Biochemist: Our target is ferredoxin, a small iron-sulfur protein that carries electrons, and the binder is an antibody Fv.

Target: MADLSLKWKQNMHGKMFVDQSCIACDACVLAAPDNFKMDEDEGHAFVSKQPASAEEEAACKEAMDGCPVEAIGDFGEQEEA

Starting Fv: VH: QVQLVQSGGGLVKPGGSLRLSCAASGFTISRYLMSWIRQAPGKGLEWVSDIGVRDGRTEYADFVKGRLTISRDNVKNSMYLHMNSLRVEDTAVYYCARFGKGFDVWGQGTLVTVSA VL: EIVMTQSPGTLSLSPGETATLSCRASQMVNRFVLAWYQQRRGQAPRLLIYGASKRFTDTPDRFRGSGSGTDFILTISRLEPEDFAVYYCQYFYGGRATFGQGTKLEIK

Predicted complex (target, then binder):
């Protein structure tokens, strides 16, 4: 399960986030190209846009469920204040 | 210049022990998920174990049953497979591999033969 | 657990022909964690295709991956002598990798 305390600060604020367990495998970018991008210099993915449609919600869920190291969570707003 | 160089291996009797080594160069081993994958003579590829990015979480195939242990030494930029209670069916070439966009870097393979 | 089943076990073709290799999952899988590997005799495997259809660095464009759900295909057009090797599909889920049993592509 993703660790909210380890989320990358590059993530767009919102429910979806990528944490520091990310291995830069491209799976999430391929699954949800409108919502995830790869930071090539730092070697990890990040949320570039929070899902804004049912289609993007489904893609982000596919990205999260398909992450080989479970680095993607959907509870990113629990510690935002 | 990214590469994995393996060492260790050899012939051991059933119940014996062995340690396989995998040295990385051209990249920092702790920044990637690293795996051991084996191939018995004339057979296909079989995933054995992996060790996770940074925190070193480990996963093992069910057949391992606590007999094989993966570890990583970040100072030496290397990983190991500690093999105990070896059985004849563990006879295989053992590969170390880096997982990025799939297993994109492979070691050359190390033969382990378990024979009475 | 998900089992990857490849077919055929052995495929005999000539240079210049087109090979079609099948990989079937026992249940639906996320195509973005599906990969294909080539293994020539006496060598370590090498990555050809990731994300079901993306060619890895230095993979010739005659290698094409496709498929979704449970059925995935590797197509190799205009077979070259160096293409005669064993091919594996593989997926990665829950921190674990699973390989198909392989398809041997042999000359003639």
């Amino acid at each position: 399960m993703a660790d909210l305390s380890l989320k990358w600060k590059q993530n767009m604020h919102g429910k979806m986030f990528v944490d520091q367990s990310c291995i830069a495998c491209d799976a999430c970018v391929l699954a949800a190209p409108d919502n995830f991008k790869m930071d090539e210099d730092e070697g990890h993915a990040f949320v570039s846009k929070q899902p804004a449609s049912a289609e993007e919600e489904a893609a982000c869920k596919e990205a999260m469920d398909g992450c080989p190291v479970e680095a993607i969570g959907d509870f990113g707003e629990q510690e935002e204040a | 210049q990214v590469q994995l160089v393996q060492s260790g291996g050899g012939l051991v009797k059933p119940g014996g022990s062995l340690r396989l080594s995998c040295a990385a160069s051209g990249f920092t081993i702790s920044r990637y998920l690293m795996s051991w994958i084996r191939q018995a003579p004339g057979k296909g590829l079989e995933w054995v174990s992996d060790i996770g990015v940074r925190d070193g979480r480990t996963e093992y195939a069910d057949f391992v049953k606590g007999r094989l242990t993966i570890s990583r030494d970040n100072v030496k930029n290397s990983m190991y497979l500690h093999m105990n209670s070896l059985r004849v069916e563990d006879t295989a070439v053992y590969y170390c591999a880096r997982f990025g966009k799939g297993f994109d870097v492979w070691g050359q393979g190390t033969l382990v033969t378990v024979s009475a | 657990e998900i089992v990857m089943t490849q077919s055929p076990g052995t495929l005999s073709l000539s240079p210049g022909e087109t090979a079609t290799l099948s990989c079937r999952a026992s249940q639906m899988v996320n195509r973005f964690v599906l990969a294909w590997y080539q293994q020539r005799r006496g060598q370590a495997p090498r990555l050809l295709i990731y994300g079901a259809s993306k060619r890895f660095t230095d993979t010739p464009d005659r290698f094409r991956g496709s498929g979704s759900g449970t059925d995935f295909i590797l197509t190799i057009s205009r077979l070259e002598p160096e293409d005669f090797a064993v091919y594996y599909c593989q997926y990665f889920y829950g921190g674990r990798a699973t390989f198909g049993q392989g398809t041997k592509l042999e000359i003639k």

Where is the site?

Structural biologist: It spans the target's loop from Gln20 to Asp26, a helical patch including Ala27, Leu30 and Ala31, and the stretch from Glu62 to Val69, along with Trp8 and the region around Glu42. Numbering is sequential along each chain, not by an antibody scheme. Every structure and binding outcome here is computed rather than measured.

Biochemist: Explain what heavy-chain R54I does to binding.

Structural biologist: Arg54, in CDR-H2, lies against target Trp8 and Gln20 and hydrogen-bonds to the Gln20 backbone. The substitution leaves predicted binding about unchanged, so we keep the starting design. The mutant cannot be placed reliably, so its contacts offer no explanation.

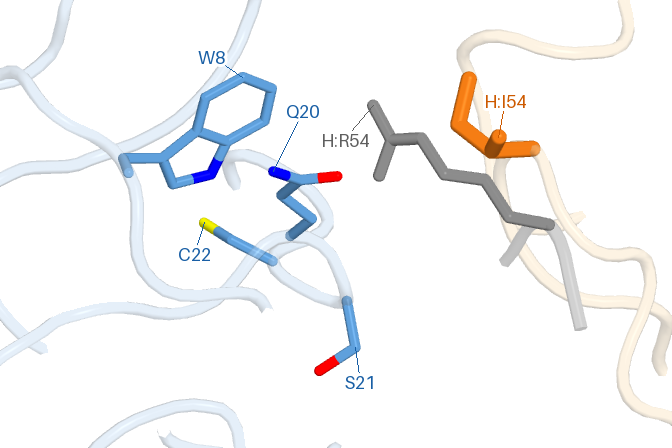
Heavy-chain R54I near target Trp8 and Gln20, with the old side chain gray, the new one orange and target residues blue. Here and below, any dashes link polar atoms that lie close in one sampled model; some don't hold up in repeat predictions, and the text doesn't count them.

Biochemist: What's the likely effect of heavy-chain R31N+R54Y?

Structural biologist: This replaces Arg54 along with Arg31 of CDR-H1, which hydrogen-bonds to the target's Glu42 backbone. A loss in binding is predicted, and neither substitution stays. The pose is uncertain, and I cannot divide the blame.

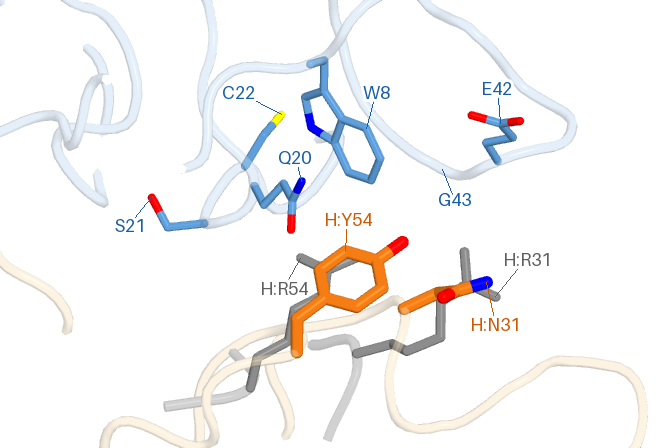
Heavy-chain R31N+R54Y near target Trp8, Gln20 and Glu42.

Biochemist: Does heavy-chain R57N + light-chain F32Y cost us anything in binding?

Structural biologist: Arg57 has no consistent target contact, while Phe32, in CDR-L1, rests on target Ala27, Leu30, Ala31 and Glu62. The pair gains predicted binding and becomes the running best. Tyr32 keeps the same neighbors and Asn57 finds no steady partner. Elsewhere, heavy-chain Arg31 and Val53 and light-chain Gly95 lose interactions, so the contacts don't explain the gain.

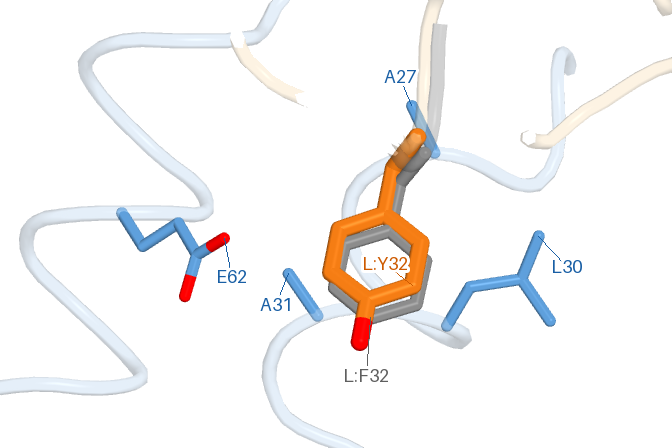
Light-chain F32Y beside target Ala27, Leu30, Ala31 and Glu62.

Biochemist: Explain what light-chain N30F does.

Structural biologist: Asn30, also in CDR-L1, hydrogen-bonds to the target's Glu62 backbone. Replacing it enhances predicted binding, and we carry that forward. Phe30 spreads over target Ala27, Ala31, Glu62, Ala63 and Gly66, while light-chain Tyr32 gives up Glu62. Alanines and glycine leave a shallow, fairly nonpolar surface, which a ring probably covers better than a small amide.

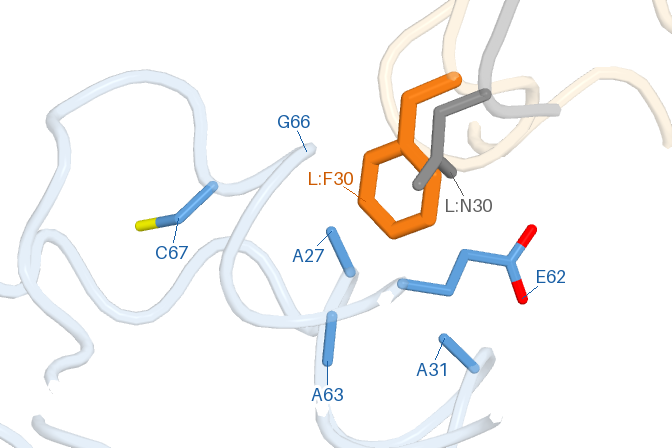
Light-chain N30F among target Ala27, Ala31, Glu62, Ala63 and Gly66.

Biochemist: What's the likely effect of heavy-chain L33T?

Structural biologist: Leu33, in CDR-H1, leans on target Ile23. No real change is predicted, so leucine stays. Thr33 only grazes target Ile23 and Val69, while light-chain Tyr50 gains a hydrogen bond to target Asp26. Either the leucine contributes little or that bond compensates.

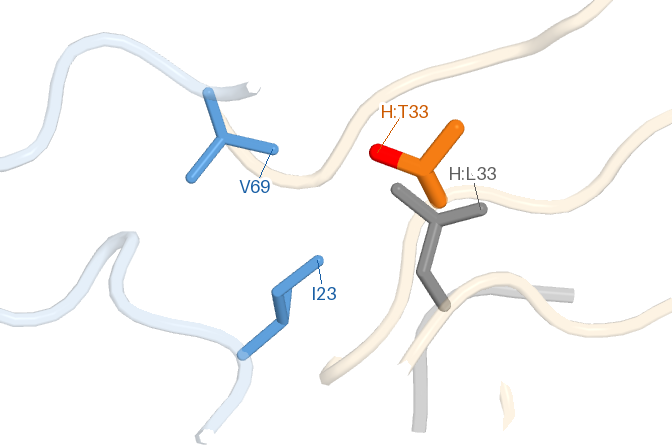
Heavy-chain L33T near target Ile23 and Val69.

Biochemist: Does heavy-chain K101R + light-chain G95F cost us anything?

Structural biologist: Lys101, in CDR-H3, forms a salt bridge with target Asp26. In the current model Gly95, in CDR-L3, shares a backbone hydrogen bond with target Pro68. Predicted binding improves, and both substitutions join the running best. Arg101 bridges target Asp26 and Glu40 and lies along Cys25 and Asp26. Phe95 keeps the backbone bond and adds contact with target Val69. Arginine's broad charged group plausibly suits the paired acids, and the ring the valine, but their shares are unresolved.

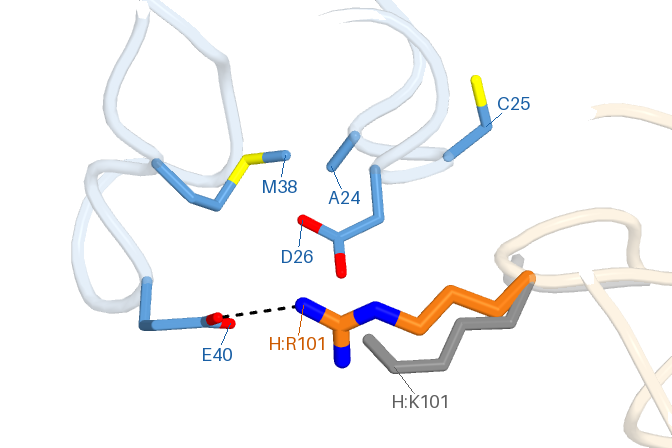
Heavy-chain K101R beside target Cys25, Asp26 and Glu40.

Biochemist: Explain what heavy-chain R54Y does on its own.

Structural biologist: Here Arg54 touches target Trp8 and bonds to the Gln20 backbone. Tyrosine leaves predicted binding about the same and is not adopted. It merely brushes Gln20. As with isoleucine, this suggests that the arginine's contacts are dispensable in these designs.

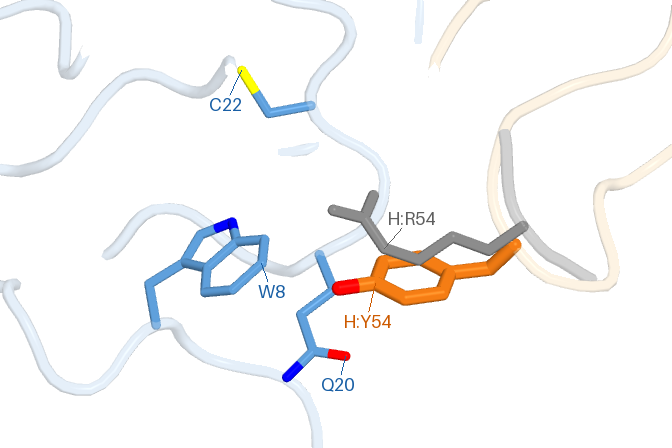
Heavy-chain R54Y near target Trp8, Gln20 and Cys22.

Biochemist: What's the likely effect of heavy-chain R101K + light-chain F30S?

Structural biologist: Arg101 pairs with target Asp26 and Glu40, and Phe30 covers the alanine-rich patch. A large loss is predicted, so both stay. Lys101 retains Asp26 but misses Glu40, and Ser30 hardly reaches target Gly66. Contacts gained elsewhere do not compensate. The missing bridge and the uncovered patch may both contribute.

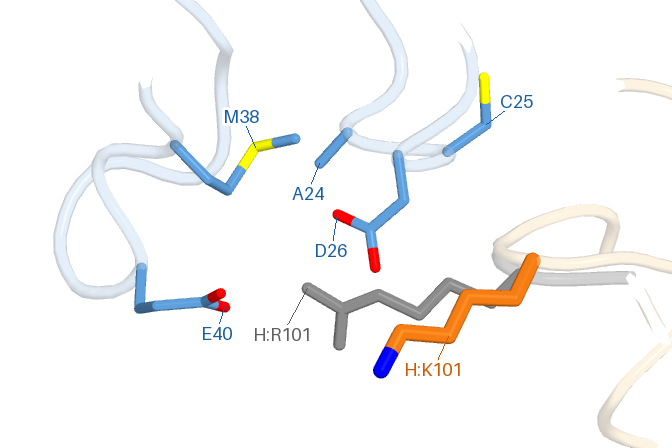
Heavy-chain R101K beside target Cys25, Asp26 and Glu40.

Biochemist: Does heavy-chain R101F cost us anything?

Structural biologist: Besides its salt bridges, Arg101 lies against target Cys25 and Asp26. Yes, binding is predicted to fall, so we keep arginine. Phe101 preserves the packing but cannot pair with either acid, which suggests that charge matters here beyond filling space.

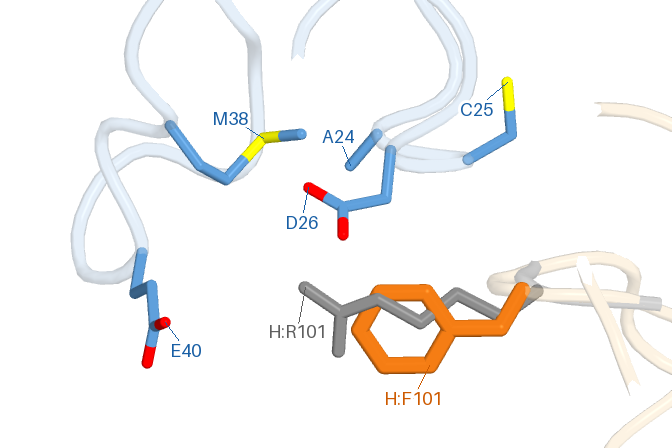
Heavy-chain R101F beside target Cys25, Asp26 and Glu40.

Biochemist: Explain what heavy-chain L33A+G100A+R101Y + light-chain F92H does.

Structural biologist: Leu33 now skims target Ile23 and Val69, Gly100 skims Ile23 and Cys25, Arg101 holds the acids, and Phe92 rests on Pro68. The combination severely impairs predicted binding and is dropped. No dependable pose emerges. Losing the positive charge probably contributes, given R101F, but the other substitutions may hurt too.

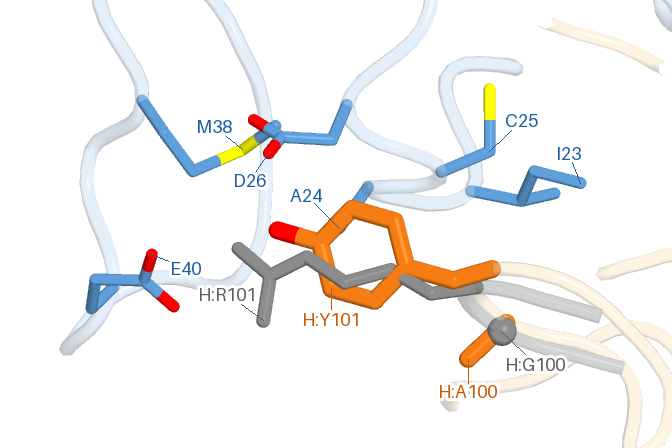
Heavy-chain G100A+R101Y near target Ile23, Cys25, Asp26 and Glu40, with the mutant overlaid on the earlier design's pose.

Biochemist: What's the likely effect of light-chain V33A?

Structural biologist: Val33, in CDR-L1, sits against target Pro68. A loss is expected, so the running best stands. Ala33 has no stable contact, and light-chain Phe95 loses its backbone bond to Pro68, although some contacts appear elsewhere. Alanine seems too short to support the interface around that proline.

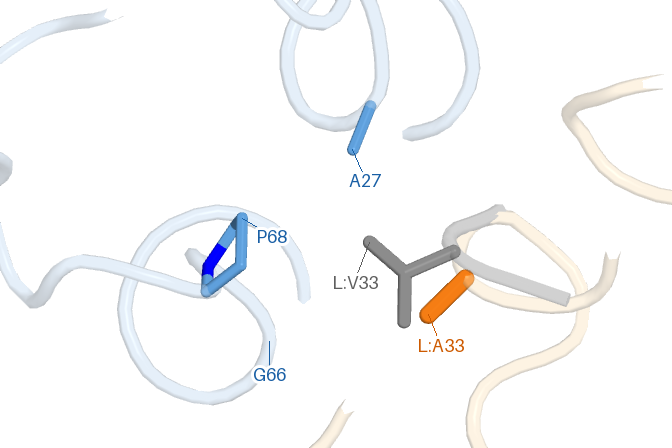
Light-chain V33A near target Ala27, Gly66 and Pro68.

Biochemist: Does light-chain V33N, replacing that same valine against target Pro68, cost us anything?

Structural biologist: No, it gains predicted binding and becomes the running best. Asn33 still touches Pro68 and adds a hydrogen bond to the target's Gly66 backbone. Elsewhere, heavy-chain Arg54 picks up target Ser21 and light-chain Phe30 loses Ala27. Asparagine probably supplies the bulk that alanine lacks plus a polar group that valine lacks.

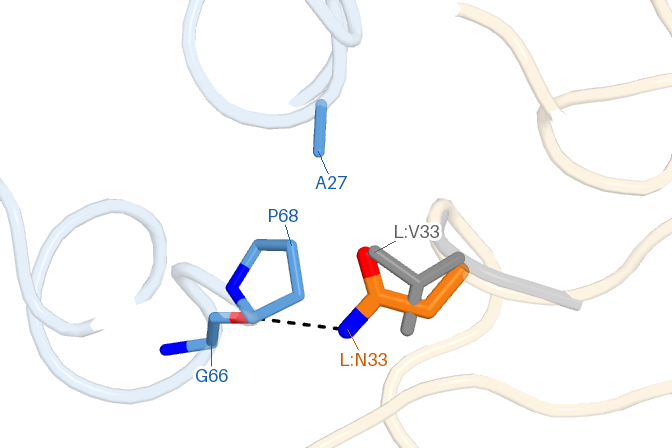
Light-chain V33N near target Ala27, Gly66 and Pro68.

Biochemist: Explain what heavy-chain R31K+V53Q + light-chain K54T+F92L does.

Structural biologist: Arg31 bonds to the target's Glu42 backbone, and Val53 lightly meets the loop from Gln20 to Ile23. Lys54, in CDR-L2, touches target Leu30, and Phe92 touches Pro68. The set impairs predicted binding and is not kept. Gln53 bonds to the target's Ser21 and Cys22 backbones and Leu92 retains Pro68, but Lys31 and Thr54 make only glancing contact. Those losses may outweigh the new bonds, though no single cause is isolated.

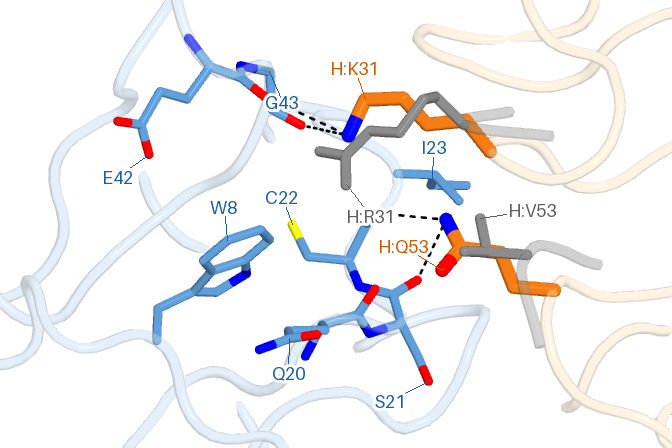
Heavy-chain R31K+V53Q near target Ser21, Cys22, Ile23 and Glu42.

Biochemist: What's the likely effect of light-chain Y50K+F95S?

Structural biologist: Framework Tyr50 grazes target Cys25, Asp26 and Leu30, while Phe95 bonds to the Pro68 backbone and covers Val69. The prediction is a large loss, so neither is adopted. Lys50 finds no steady partner, and Ser95 scarcely meets target Gly66 and Pro68. The pose shifts, with heavy-chain Arg101 losing target Glu40 and heavy-chain Arg54 losing Ser21. One or both rings may help seat the whole Fv.

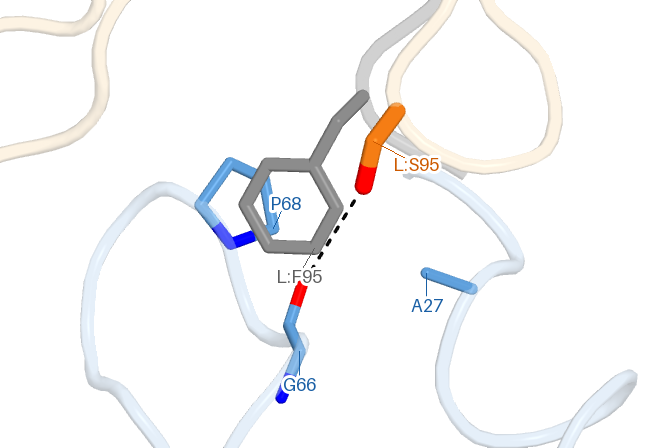
Light-chain F95S near target Ala27, Gly66 and Pro68, with the old binder overlaid on the new pose.

Biochemist: Does light-chain F92L alone cost us anything?

Structural biologist: Phe92, in CDR-L3, lies on target Pro68. There is no real cost; predicted binding holds, and the running best is unchanged. Leu92 makes the same contact, so a smaller hydrophobic side chain appears sufficient. That points to its companions as the source of the loss when it appeared earlier.

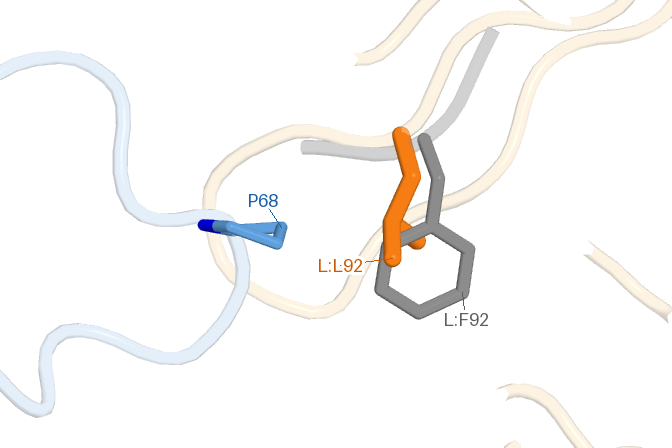
Light-chain F92L against target Pro68.

Biochemist: Explain what light-chain Y93R does.

Structural biologist: Tyr93 hydrogen-bonds to the target's Asp65 backbone and lies across Gly66 and Cys67. Arginine impairs predicted binding, so tyrosine stays. Arg93 keeps the bond but loses the packing, suggesting that the ring's fit against this surface matters.

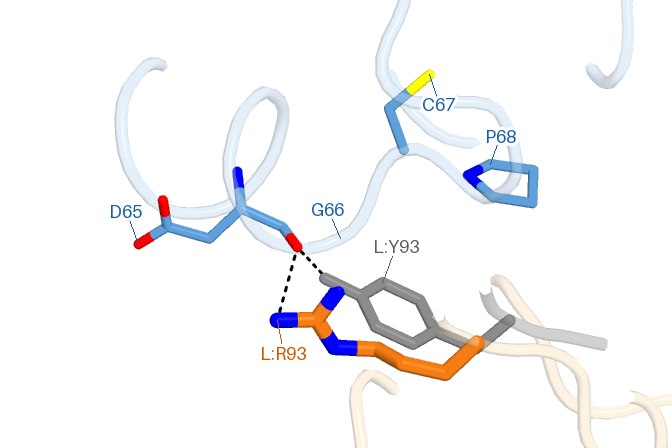
Light-chain Y93R beside target Asp65, Gly66 and Cys67.

Biochemist: What's the likely effect of heavy-chain G52N+D55T+F99Y + light-chain F92L?

Structural biologist: Gly52 and Asp55, in CDR-H2, have no lasting target contacts. Phe99, in CDR-H3, meets target Ile23, and Phe92 meets Pro68. A gain is predicted, and all four substitutions enter the running best. Asn52 bonds to the target's Ser21 backbone and Thr55 nestles against Ser21, while Tyr99 and Leu92 keep the old partners. Heavy-chain Arg54 trades target Ser21 for Trp8, Gln20 and the Cys22 backbone. Fuller engagement of this loop is a plausible reason, but no substitution can take sole credit.

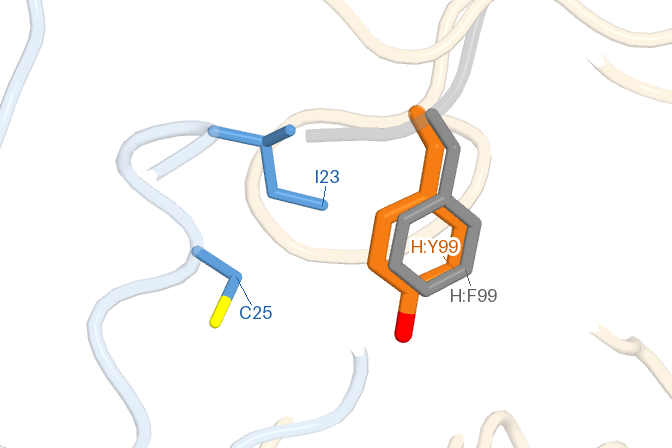
Heavy-chain F99Y near target Ile23 and Cys25.

Biochemist: Does heavy-chain R31L + light-chain Y32A cost us anything?

Structural biologist: Arg31 now rests on target Gly43, and Tyr32 covers Ala27, Leu30 and Ala31. Yes, predicted binding drops sharply, and the mutant is discarded. Leu31 makes only faint contact, Ala32 reaches just Ala27, and light-chain Phe30 loses target Ala31. Uncovering the helix is a likely cause, though removing the arginine may also matter.

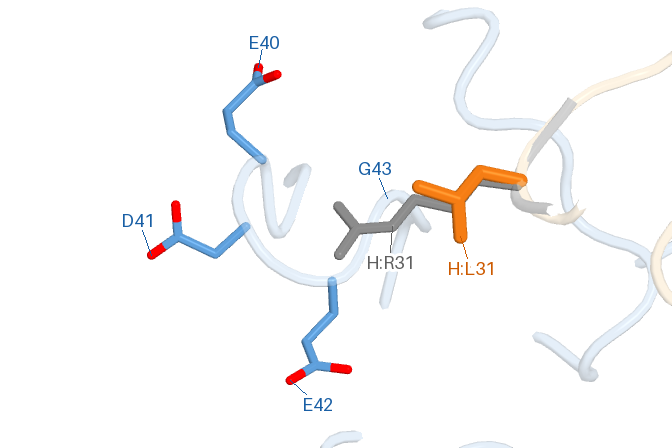
Heavy-chain R31L near target Glu40, Asp41, Glu42 and Gly43.

Biochemist: Which design is best overall?

Structural biologist: The one carrying heavy-chain G52N+D55T+R57N+F99Y+K101R and light-chain N30F+F32Y+V33N+F92L+G95F. Its predicted binding is far better than the starting design's, and its interface is modelled with confidence.

Its sequence: VH: QVQLVQSGGGLVKPGGSLRLSCAASGFTISRYLMSWIRQAPGKGLEWVSDINVRTGNTEYADFVKGRLTISRDNVKNSMYLHMNSLRVEDTAVYYCARYGRGFDVWGQGTLVTVSA VL: EIVMTQSPGTLSLSPGETATLSCRASQMVFRYNLAWYQQRRGQAPRLLIYGASKRFTDTPDRFRGSGSGTDFILTISRLEPEDFAVYYCQYLYGFRATFGQGTKLEIK

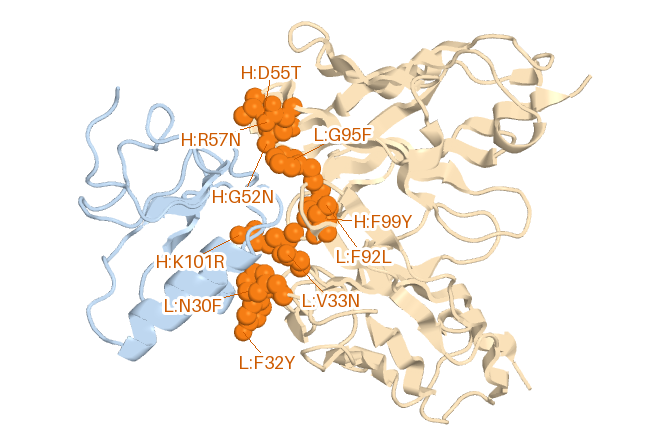
The whole final complex, with the target pale blue, the binder pale orange and side chains that differ from the start as orange spheres.

Biochemist: So what does this target want from a binder?

Structural biologist: The predictions favor aromatic rings at light-chain 30 and 32 over the target's Ala27, Leu30 and Ala31, and arginine at heavy-chain 101 reaching both Asp26 and Glu40. Along the target's Asp65 to Val69 stretch, they favor light-chain Asn33 and Tyr93, each combining packing with a backbone hydrogen bond, plus phenylalanine at light-chain 95 and either leucine or phenylalanine at 92. Small polar residues at heavy-chain 52 and 55 appear to suit target Ser21, although these, like light-chain 32 and 95, changed only alongside other positions.

Heavy-chain 33 and 54 tolerate the single substitutions tried. The predictions argue against removing the charge at heavy-chain 101, cutting light-chain 33 down to alanine, or swapping the light-chain rings at 30, 32, 93 and 95 for small or charged residues. Heavy-chain Arg31 and light-chain Tyr50 also deserve caution, since every mutant replacing either is predicted to bind worse, though neither was changed alone.